# A nanobody against a Brix domain-containing protein

A binder that covers a mixed protein surface has to bury its nonpolar groups without stranding the charges beside them. This was the problem posed by a Brix domain-containing protein from Candidatus Micrarchaeota, where the site spanned a helix and neighbouring strands, with leucine, methionine and phenylalanine lying among lysines and glutamates. The binder was a 118-residue nanobody (VHH).

Target sequence: MYTTSRYASTETRELAKKMAKEKEEPYTARGKKTIDQLVDFARRKGEENITVVEEHEKKPTTFALIQIDELGRWKWKRG

Starting nanobody: EVQLVESGGGLVQPGGSLRLSCAASGYTSSFDRTGWYRQAPGKGREFVAAIFVLDITSYADSVKGRFTISRDNSKNTVYLQMNSLRAEDTAVYYCAALRISSSVSWYWGQGTQVTVSS

Predicted complex (target, then binder):
Amino acid sequence: MYTTSRYASTETRELAKKMAKEKEEPYTARGKKTIDQLVDFARRKGEENITVVEEHEKKPTTFALIQIDELGRWKWKRG
Amino acid sequence: EVQLVESGGGLVQPGGSLRLSCAASGYTSSFDRTGWYRQAPGKGREFVAAIFVLDITSYADSVKGRFTISRDNSKNTVYLQMNSLRAEDTAVYYCAALRISSSVSWYWGQGTQVTVSS
């Protein structure tokens, strides 16, 4: 599942949507969602991972991964 | 085994140009993102440029308009064309690639030195 960092620029949001379409995965807007709310949403969709498009100075720069275990616990995987 | 091999670094005068290459070997699928970072002595690593799937590009403000990232998929190579080089561009330049699947796989090159000096 794809989303962005909070307060992401239009460019970053559009990249996240394009990535989701290319990977045939869901996209959700970040909005004011907490990480726990994103995880709950991802689990309802049957997703084990959340890919977050991150930015620097309003430009998309990289991806980070939230991994979700079978118990619904989560952790960041930034690489 | 995936390996990234950087080349094209060197010594150049201010206002000069260099083209860096990042060639991938052991490649079995497309990377989701390939990018360049740089590190000057005594400073932290700084984002320079990235190319994403669908050839979407992103640049740091400090290099925008001077540097161009591009990809040649037939050669599994990503390029950084650096024009109008300045002394502050002096750094070790690292290529980094990302593959996202059920996990995140990062691949880093060894770095190539770029020196801009009279």

All structures and binding outcomes described here were predicted by computer, not measured. Residues are numbered sequentially along each chain, without an antibody numbering scheme.

In the starting model, the binder's CDR2 loop lay against target L15, M19 and P60. Its CDR1 loop reached K23 and the stretch from T61 to F63, while CDR3 covered F63, L65 and the C-terminus. Each variant carried one edit and was compared with the incumbent, the best design up to that point.

## The helix face and the strands under CDR3

The first edit, V53L, lengthened a CDR2 side chain that rested on target M19. The variant ranked better and became the incumbent. Leucine kept the methionine contact, and the neighbouring binder residue L54 now packed against target E22. The longer nonpolar side chain probably let the loop sit more snugly on the helix.

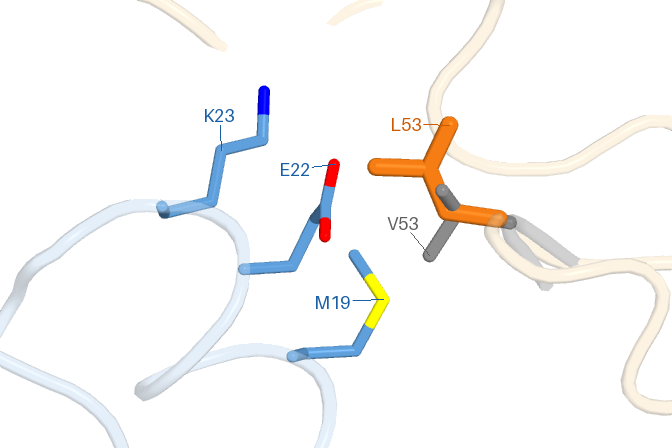
V53L beside target M19, E22 and K23, with the old side chain in gray, the new one in orange and target residues in blue. Dashes in these pictures mark polar contacts in a single prediction; the discussion ignores those that don't recur across predictions.

I100G removed a CDR3 side chain that lay against target F63. The calculation strongly disfavored it, and the edit was dropped. No reliable bound arrangement emerged. Glycine offers no side chain to cover an aromatic ring and also loosens the backbone, either of which could have contributed.

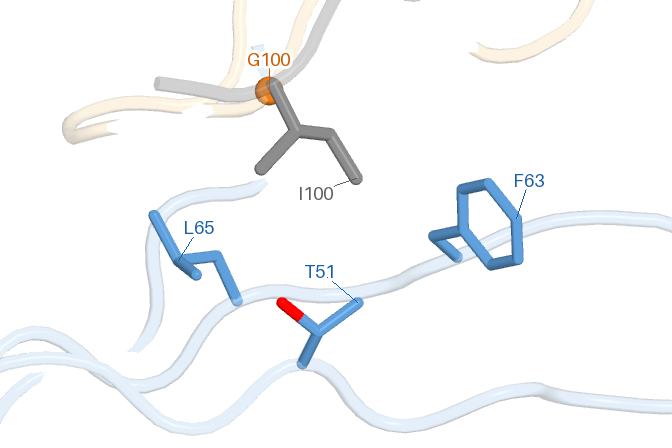
I100G with target T51, F63 and L65.

In the incumbent, binder V104 packed against target L65, K77, R78 and G79. V104R ranked far worse and was discarded. The model could not place this variant with confidence, but a long, positive side chain was plausibly a poor match for a patch that already held a lysine and an arginine.

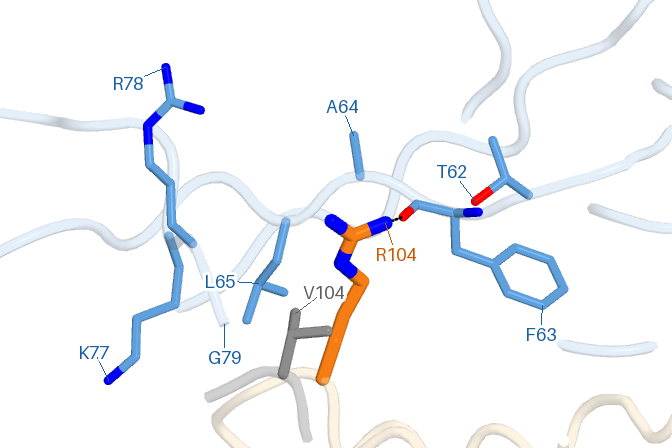
V104R near target L65, K77, R78 and G79.

## CDR2 and the aromatic patch

L54V shortened the CDR2 residue that touched target E22. The modelled interaction got stronger, and the edit was carried forward. Valine contacted K18 and M19 as well as E22, although binder S58 stopped packing on target P60. A compact, branched side chain apparently nestled closer to the helix, where even charged residues offer nonpolar stems.

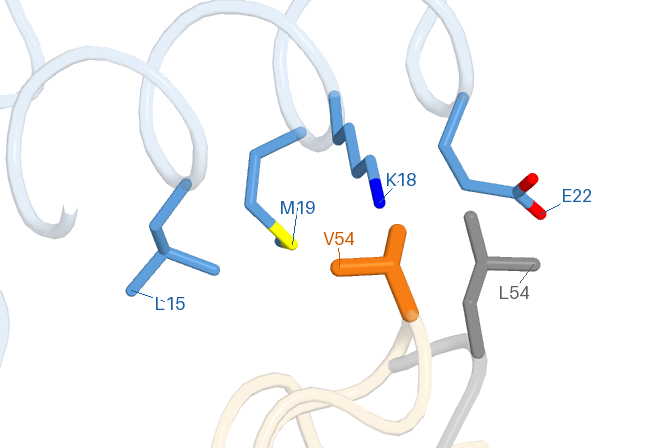
L54V against target L15, K18, M19 and E22.

I100F put an aromatic ring in place of the binder isoleucine on target F63. It underperformed badly in silico, leaving the incumbent unchanged. The ring touched T51 as well as F63, and binder S58 regained P60, but binder V104 lost R78 and G79. The extra bulk may have pushed CDR3 away from the target's C-terminus.

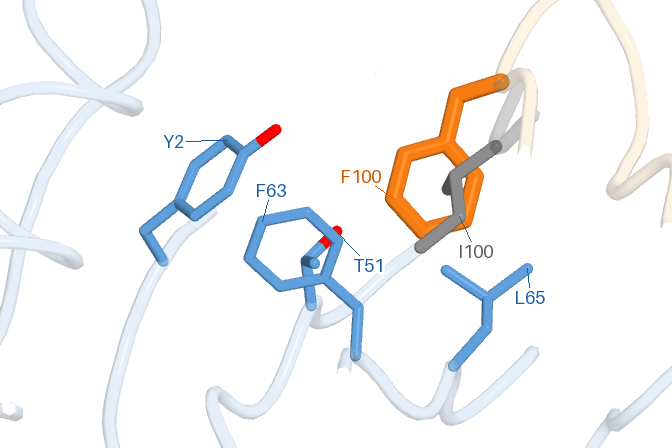
I100F among target Y2, T51, F63 and L65.

Binder F52, in CDR2, bridged helix and strand by contacting target L15, P60, T61 and F63. The edit F52L was computed to be highly unfavorable and was not kept. It yielded no dependable model of the complex. Leucine is also hydrophobic, so the likely deficit was the reach and flat face of the ring.

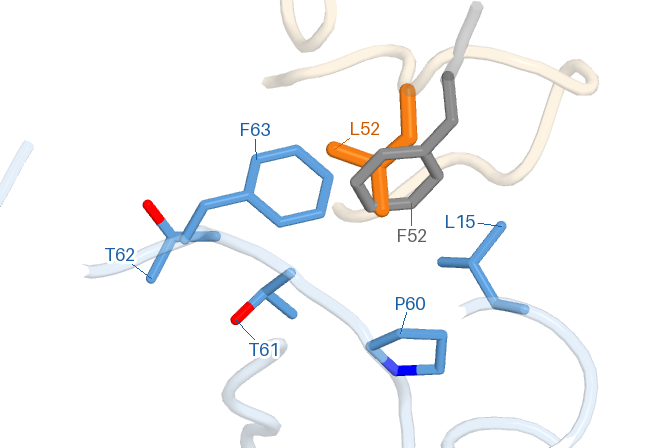
F52L with target L15, P60, T61, T62 and F63.

## The flanks of the site

S103N altered a CDR3 serine that only grazed target L65 and Q67. The calculation favored this variant, which took over as the incumbent. Asparagine brushed the same residues and also K77, without forming a new hydrogen bond. Such light contacts did not explain the gain.

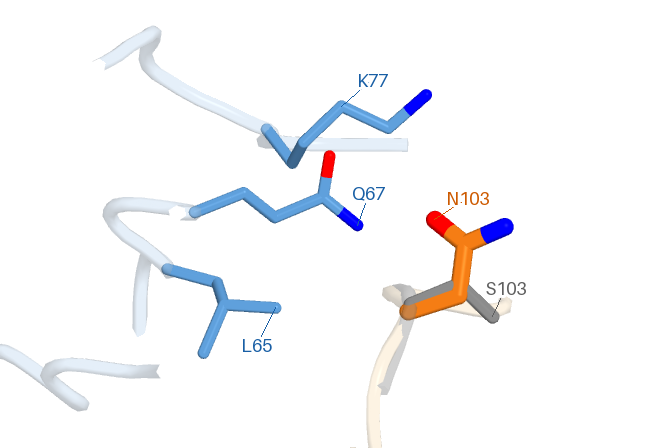
S103N near target L65, Q67 and K77.

L53N exchanged the binder leucine on target M19 and E22 for a polar residue of similar size. The variant ranked much worse, so leucine stayed. Asparagine made only glancing contact with either residue. Binder Y59 gained a backbone hydrogen bond to target K59, but D32 and R33 lost packing on F63 and T62, respectively, and W106 lost its hydrogen bond to the R78 backbone. An amide was probably a poor cover for methionine, and the disturbance seemed to spread across the interface.

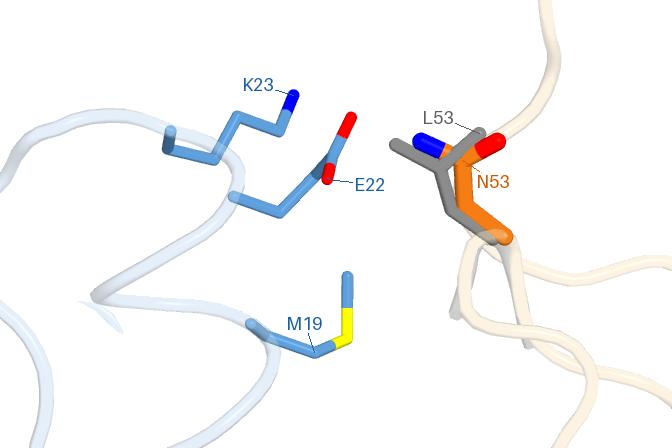
L53N beside target M19, E22 and K23.

V104L enlarged the binder valine lying on target L65, K77, R78 and G79. The ranking was essentially unchanged, and the incumbent stood. Leucine traded G79 for A64, while binder D32 lost contact with F63. This position seemed to have room for a larger uncharged side chain but no reward for it.

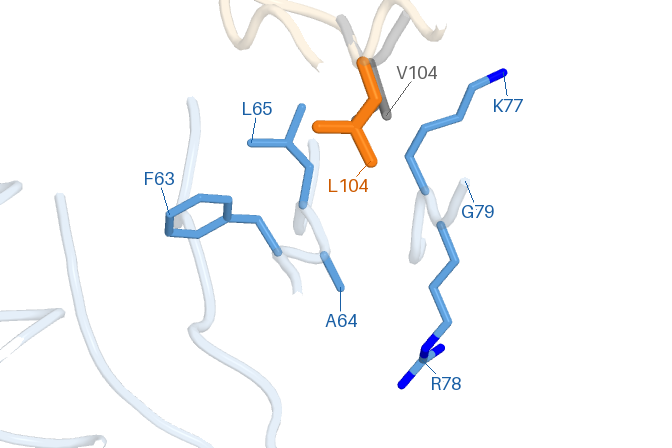
V104L with target A64, L65, K77, R78 and G79.

V54A trimmed the CDR2 valine that contacted target K18, M19 and E22. The modelled interaction got weaker, and valine was retained. Alanine did little more than skim E22. Other contacts shifted both ways: binder S58 gained a hydrogen bond to target E11, for example, while framework F47 left T61. With leucine and alanine both ranking below it, valine appeared to be the best-fitting size.

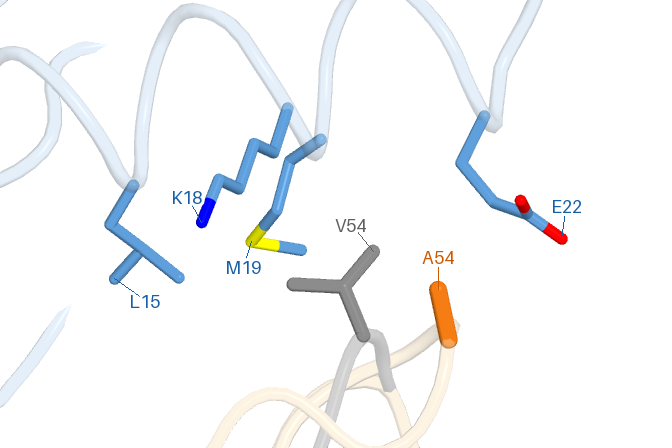
V54A against target L15, K18, M19 and E22.

## Around target F63

I100T kept the β-branching of the binder isoleucine on target F63 but made the side chain shorter and polar. This was strongly disfavored by the calculation and was set aside. Threonine only brushed Y2, K23 and F63, while binder R33 lost F63 and V104 lost R78. Together with glycine and phenylalanine, it suggested that the position needed a nonpolar group close to isoleucine in size.

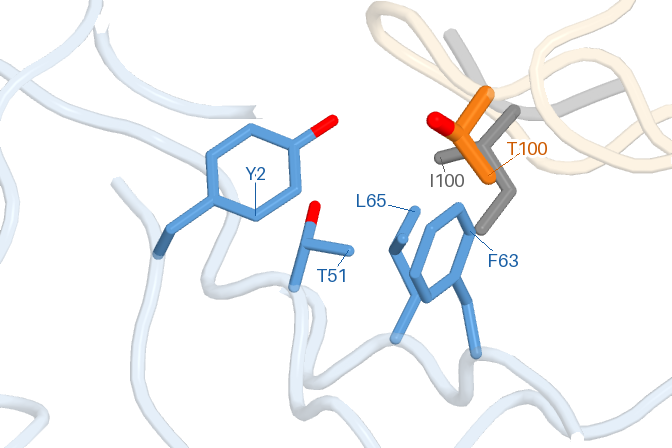
I100T among target Y2, T51, F63 and L65.

L98I moved the branch point of another CDR3 side chain on target F63. The variant ranked about level with the incumbent and was not adopted. Isoleucine touched T62 and F63 only lightly, and binder R33 and V104 lost T62 and K77, respectively. That looser packing cost so little suggested that exact shape mattered less here than at position 100.

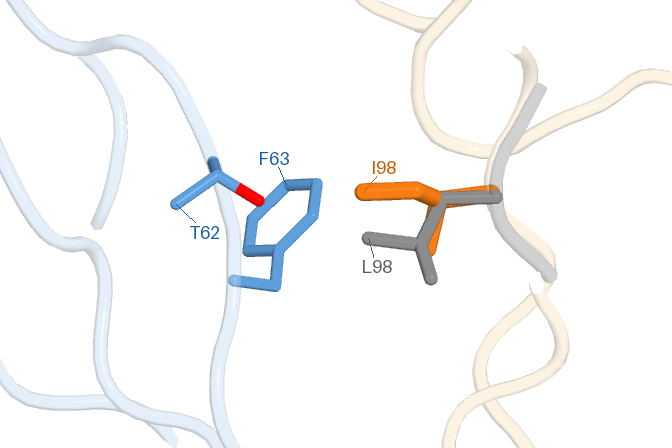
L98I beside target T62 and F63.

Binder D32, in CDR1, formed a salt bridge with target K23 and also touched F63. D32I underperformed the incumbent by a wide margin in silico and was rejected. Isoleucine packed on M19 and F63 but could not pair with the lysine. The nonpolar contact apparently failed to repay the loss of that charge partner.

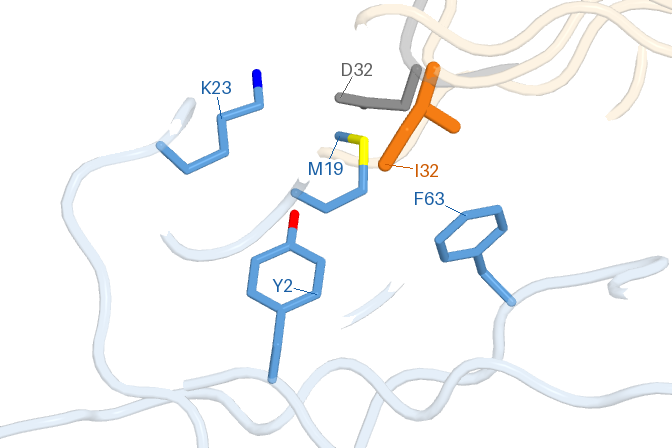
D32I with target Y2, M19, K23 and F63.

The adjacent binder residue, R33, donated a hydrogen bond to the backbone of target T61 and lay against T62 and F63. R33L was computed to be favorable and became the new incumbent. Leucine gave up the hydrogen bond but preserved the packing on both residues. It may have supplied the useful nonpolar part of arginine without the cost of partly burying a charge.

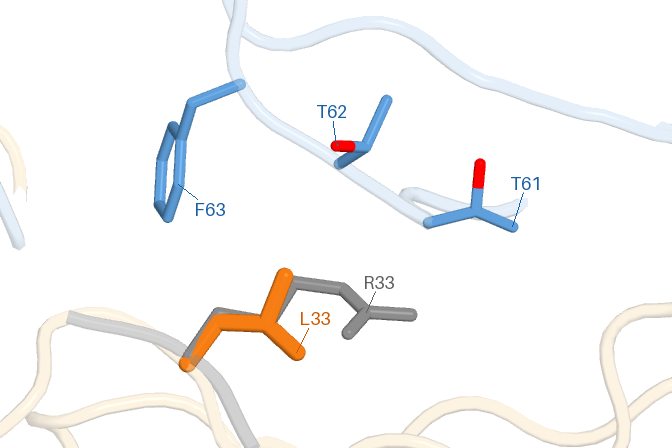
R33L along target T61, T62 and F63.

F52I placed a β-branched side chain where the binder's ring met target L15, P60, T61 and F63. The modelled interaction became much weaker, and phenylalanine remained. Isoleucine reached only L15. Binder D32 also lost M19 and F63, and V54 lost K18. New hydrogen bonds, from binder Y37 to the T61 backbone and from N103 to K77, evidently did not compensate. As with leucine, an aliphatic group seemed unable to span helix and strand.

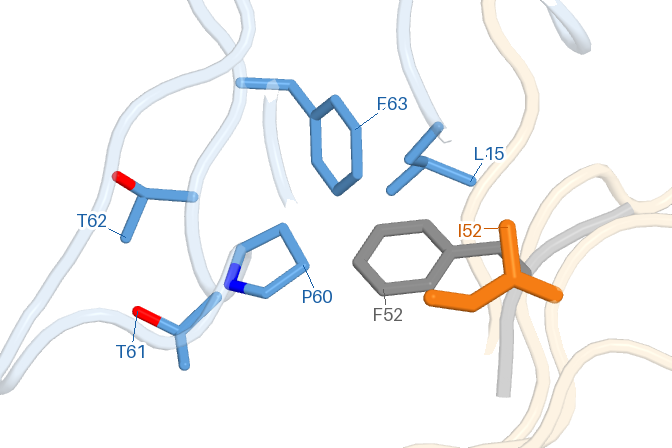
F52I with target L15, P60, T61, T62 and F63.

## The target's C-terminus

V104G stripped away the binder side chain that covered target L65, K77, R78 and G79. It ranked far below the incumbent and went no further. Binder G104 and N103 both made backbone hydrogen bonds to K77, but the packing at position 104 vanished. Binder W106 now lay against R78 instead of hydrogen bonding to its backbone, and D32 lost F63. Lost nonpolar contact, greater flexibility or both may have let the loop rearrange.

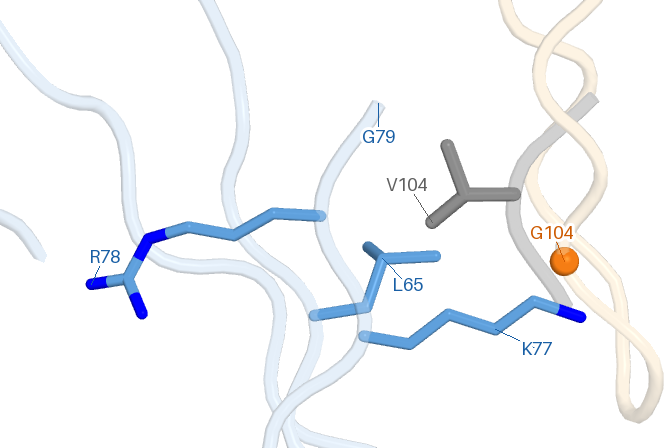
V104G near target L65, K77, R78 and G79.

V104A reduced the same valine, on the same target patch, to a methyl group. The calculation found little difference, so the incumbent was kept. Alanine still packed on K77 and R78, while binder I100 picked up L65 and N103 settled against K77. Since alanine, valine and leucine ranked alike, a methyl group seemed sufficient, with neighbours helping to cover the surface.

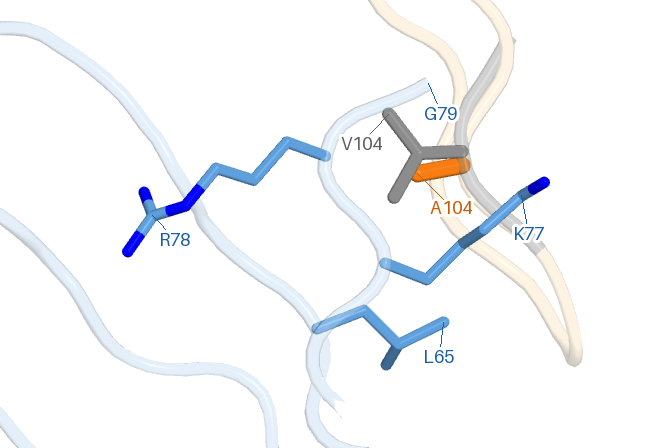
V104A near target L65, K77, R78 and G79.

## The assembled interface

The best design carried R33L + V53L + L54V + S103N. It ranked far better than the starting nanobody, and its interface was predicted with confidence.

Final nanobody: EVQLVESGGGLVQPGGSLRLSCAASGYTSSFDLTGWYRQAPGKGREFVAAIFLVDITSYADSVKGRFTISRDNSKNTVYLQMNSLRAEDTAVYYCAALRISSNVSWYWGQGTQVTVSS

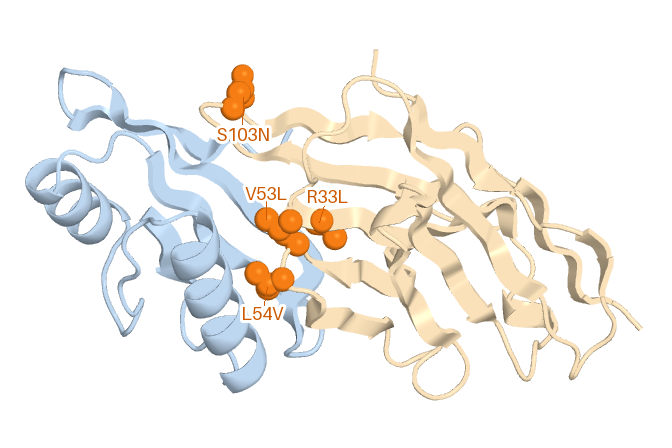
The whole final complex, with the target in pale blue, the binder in pale orange and the side chains that differ from the start as orange spheres.

The predictions favored a nonpolar cover over target F63 and the helix residues L15 and M19. On the binder, this meant an aromatic ring at position 52 to join helix and strand, isoleucine at 100, and leucine rather than arginine at 33. Position 98 accepted leucine or isoleucine. Along the helix, leucine at 53 and the more compact valine at 54 were preferred.

At the margins, the calculations favored keeping aspartate at binder position 32, opposite target K23. They preferred asparagine to serine at 103, for no clear structural reason, and accepted a small or medium aliphatic side chain at 104, facing the target's basic C-terminus.

The changes they most disfavored were removing the ring at 52, replacing the acid at 32 with isoleucine, making 53 or 100 polar, putting a bulky ring or glycine at 100, and putting arginine or glycine at 104. Throughout, side chains that fitted the surface and suited its charges were a better guide to the predicted ranking than added hydrogen bonds.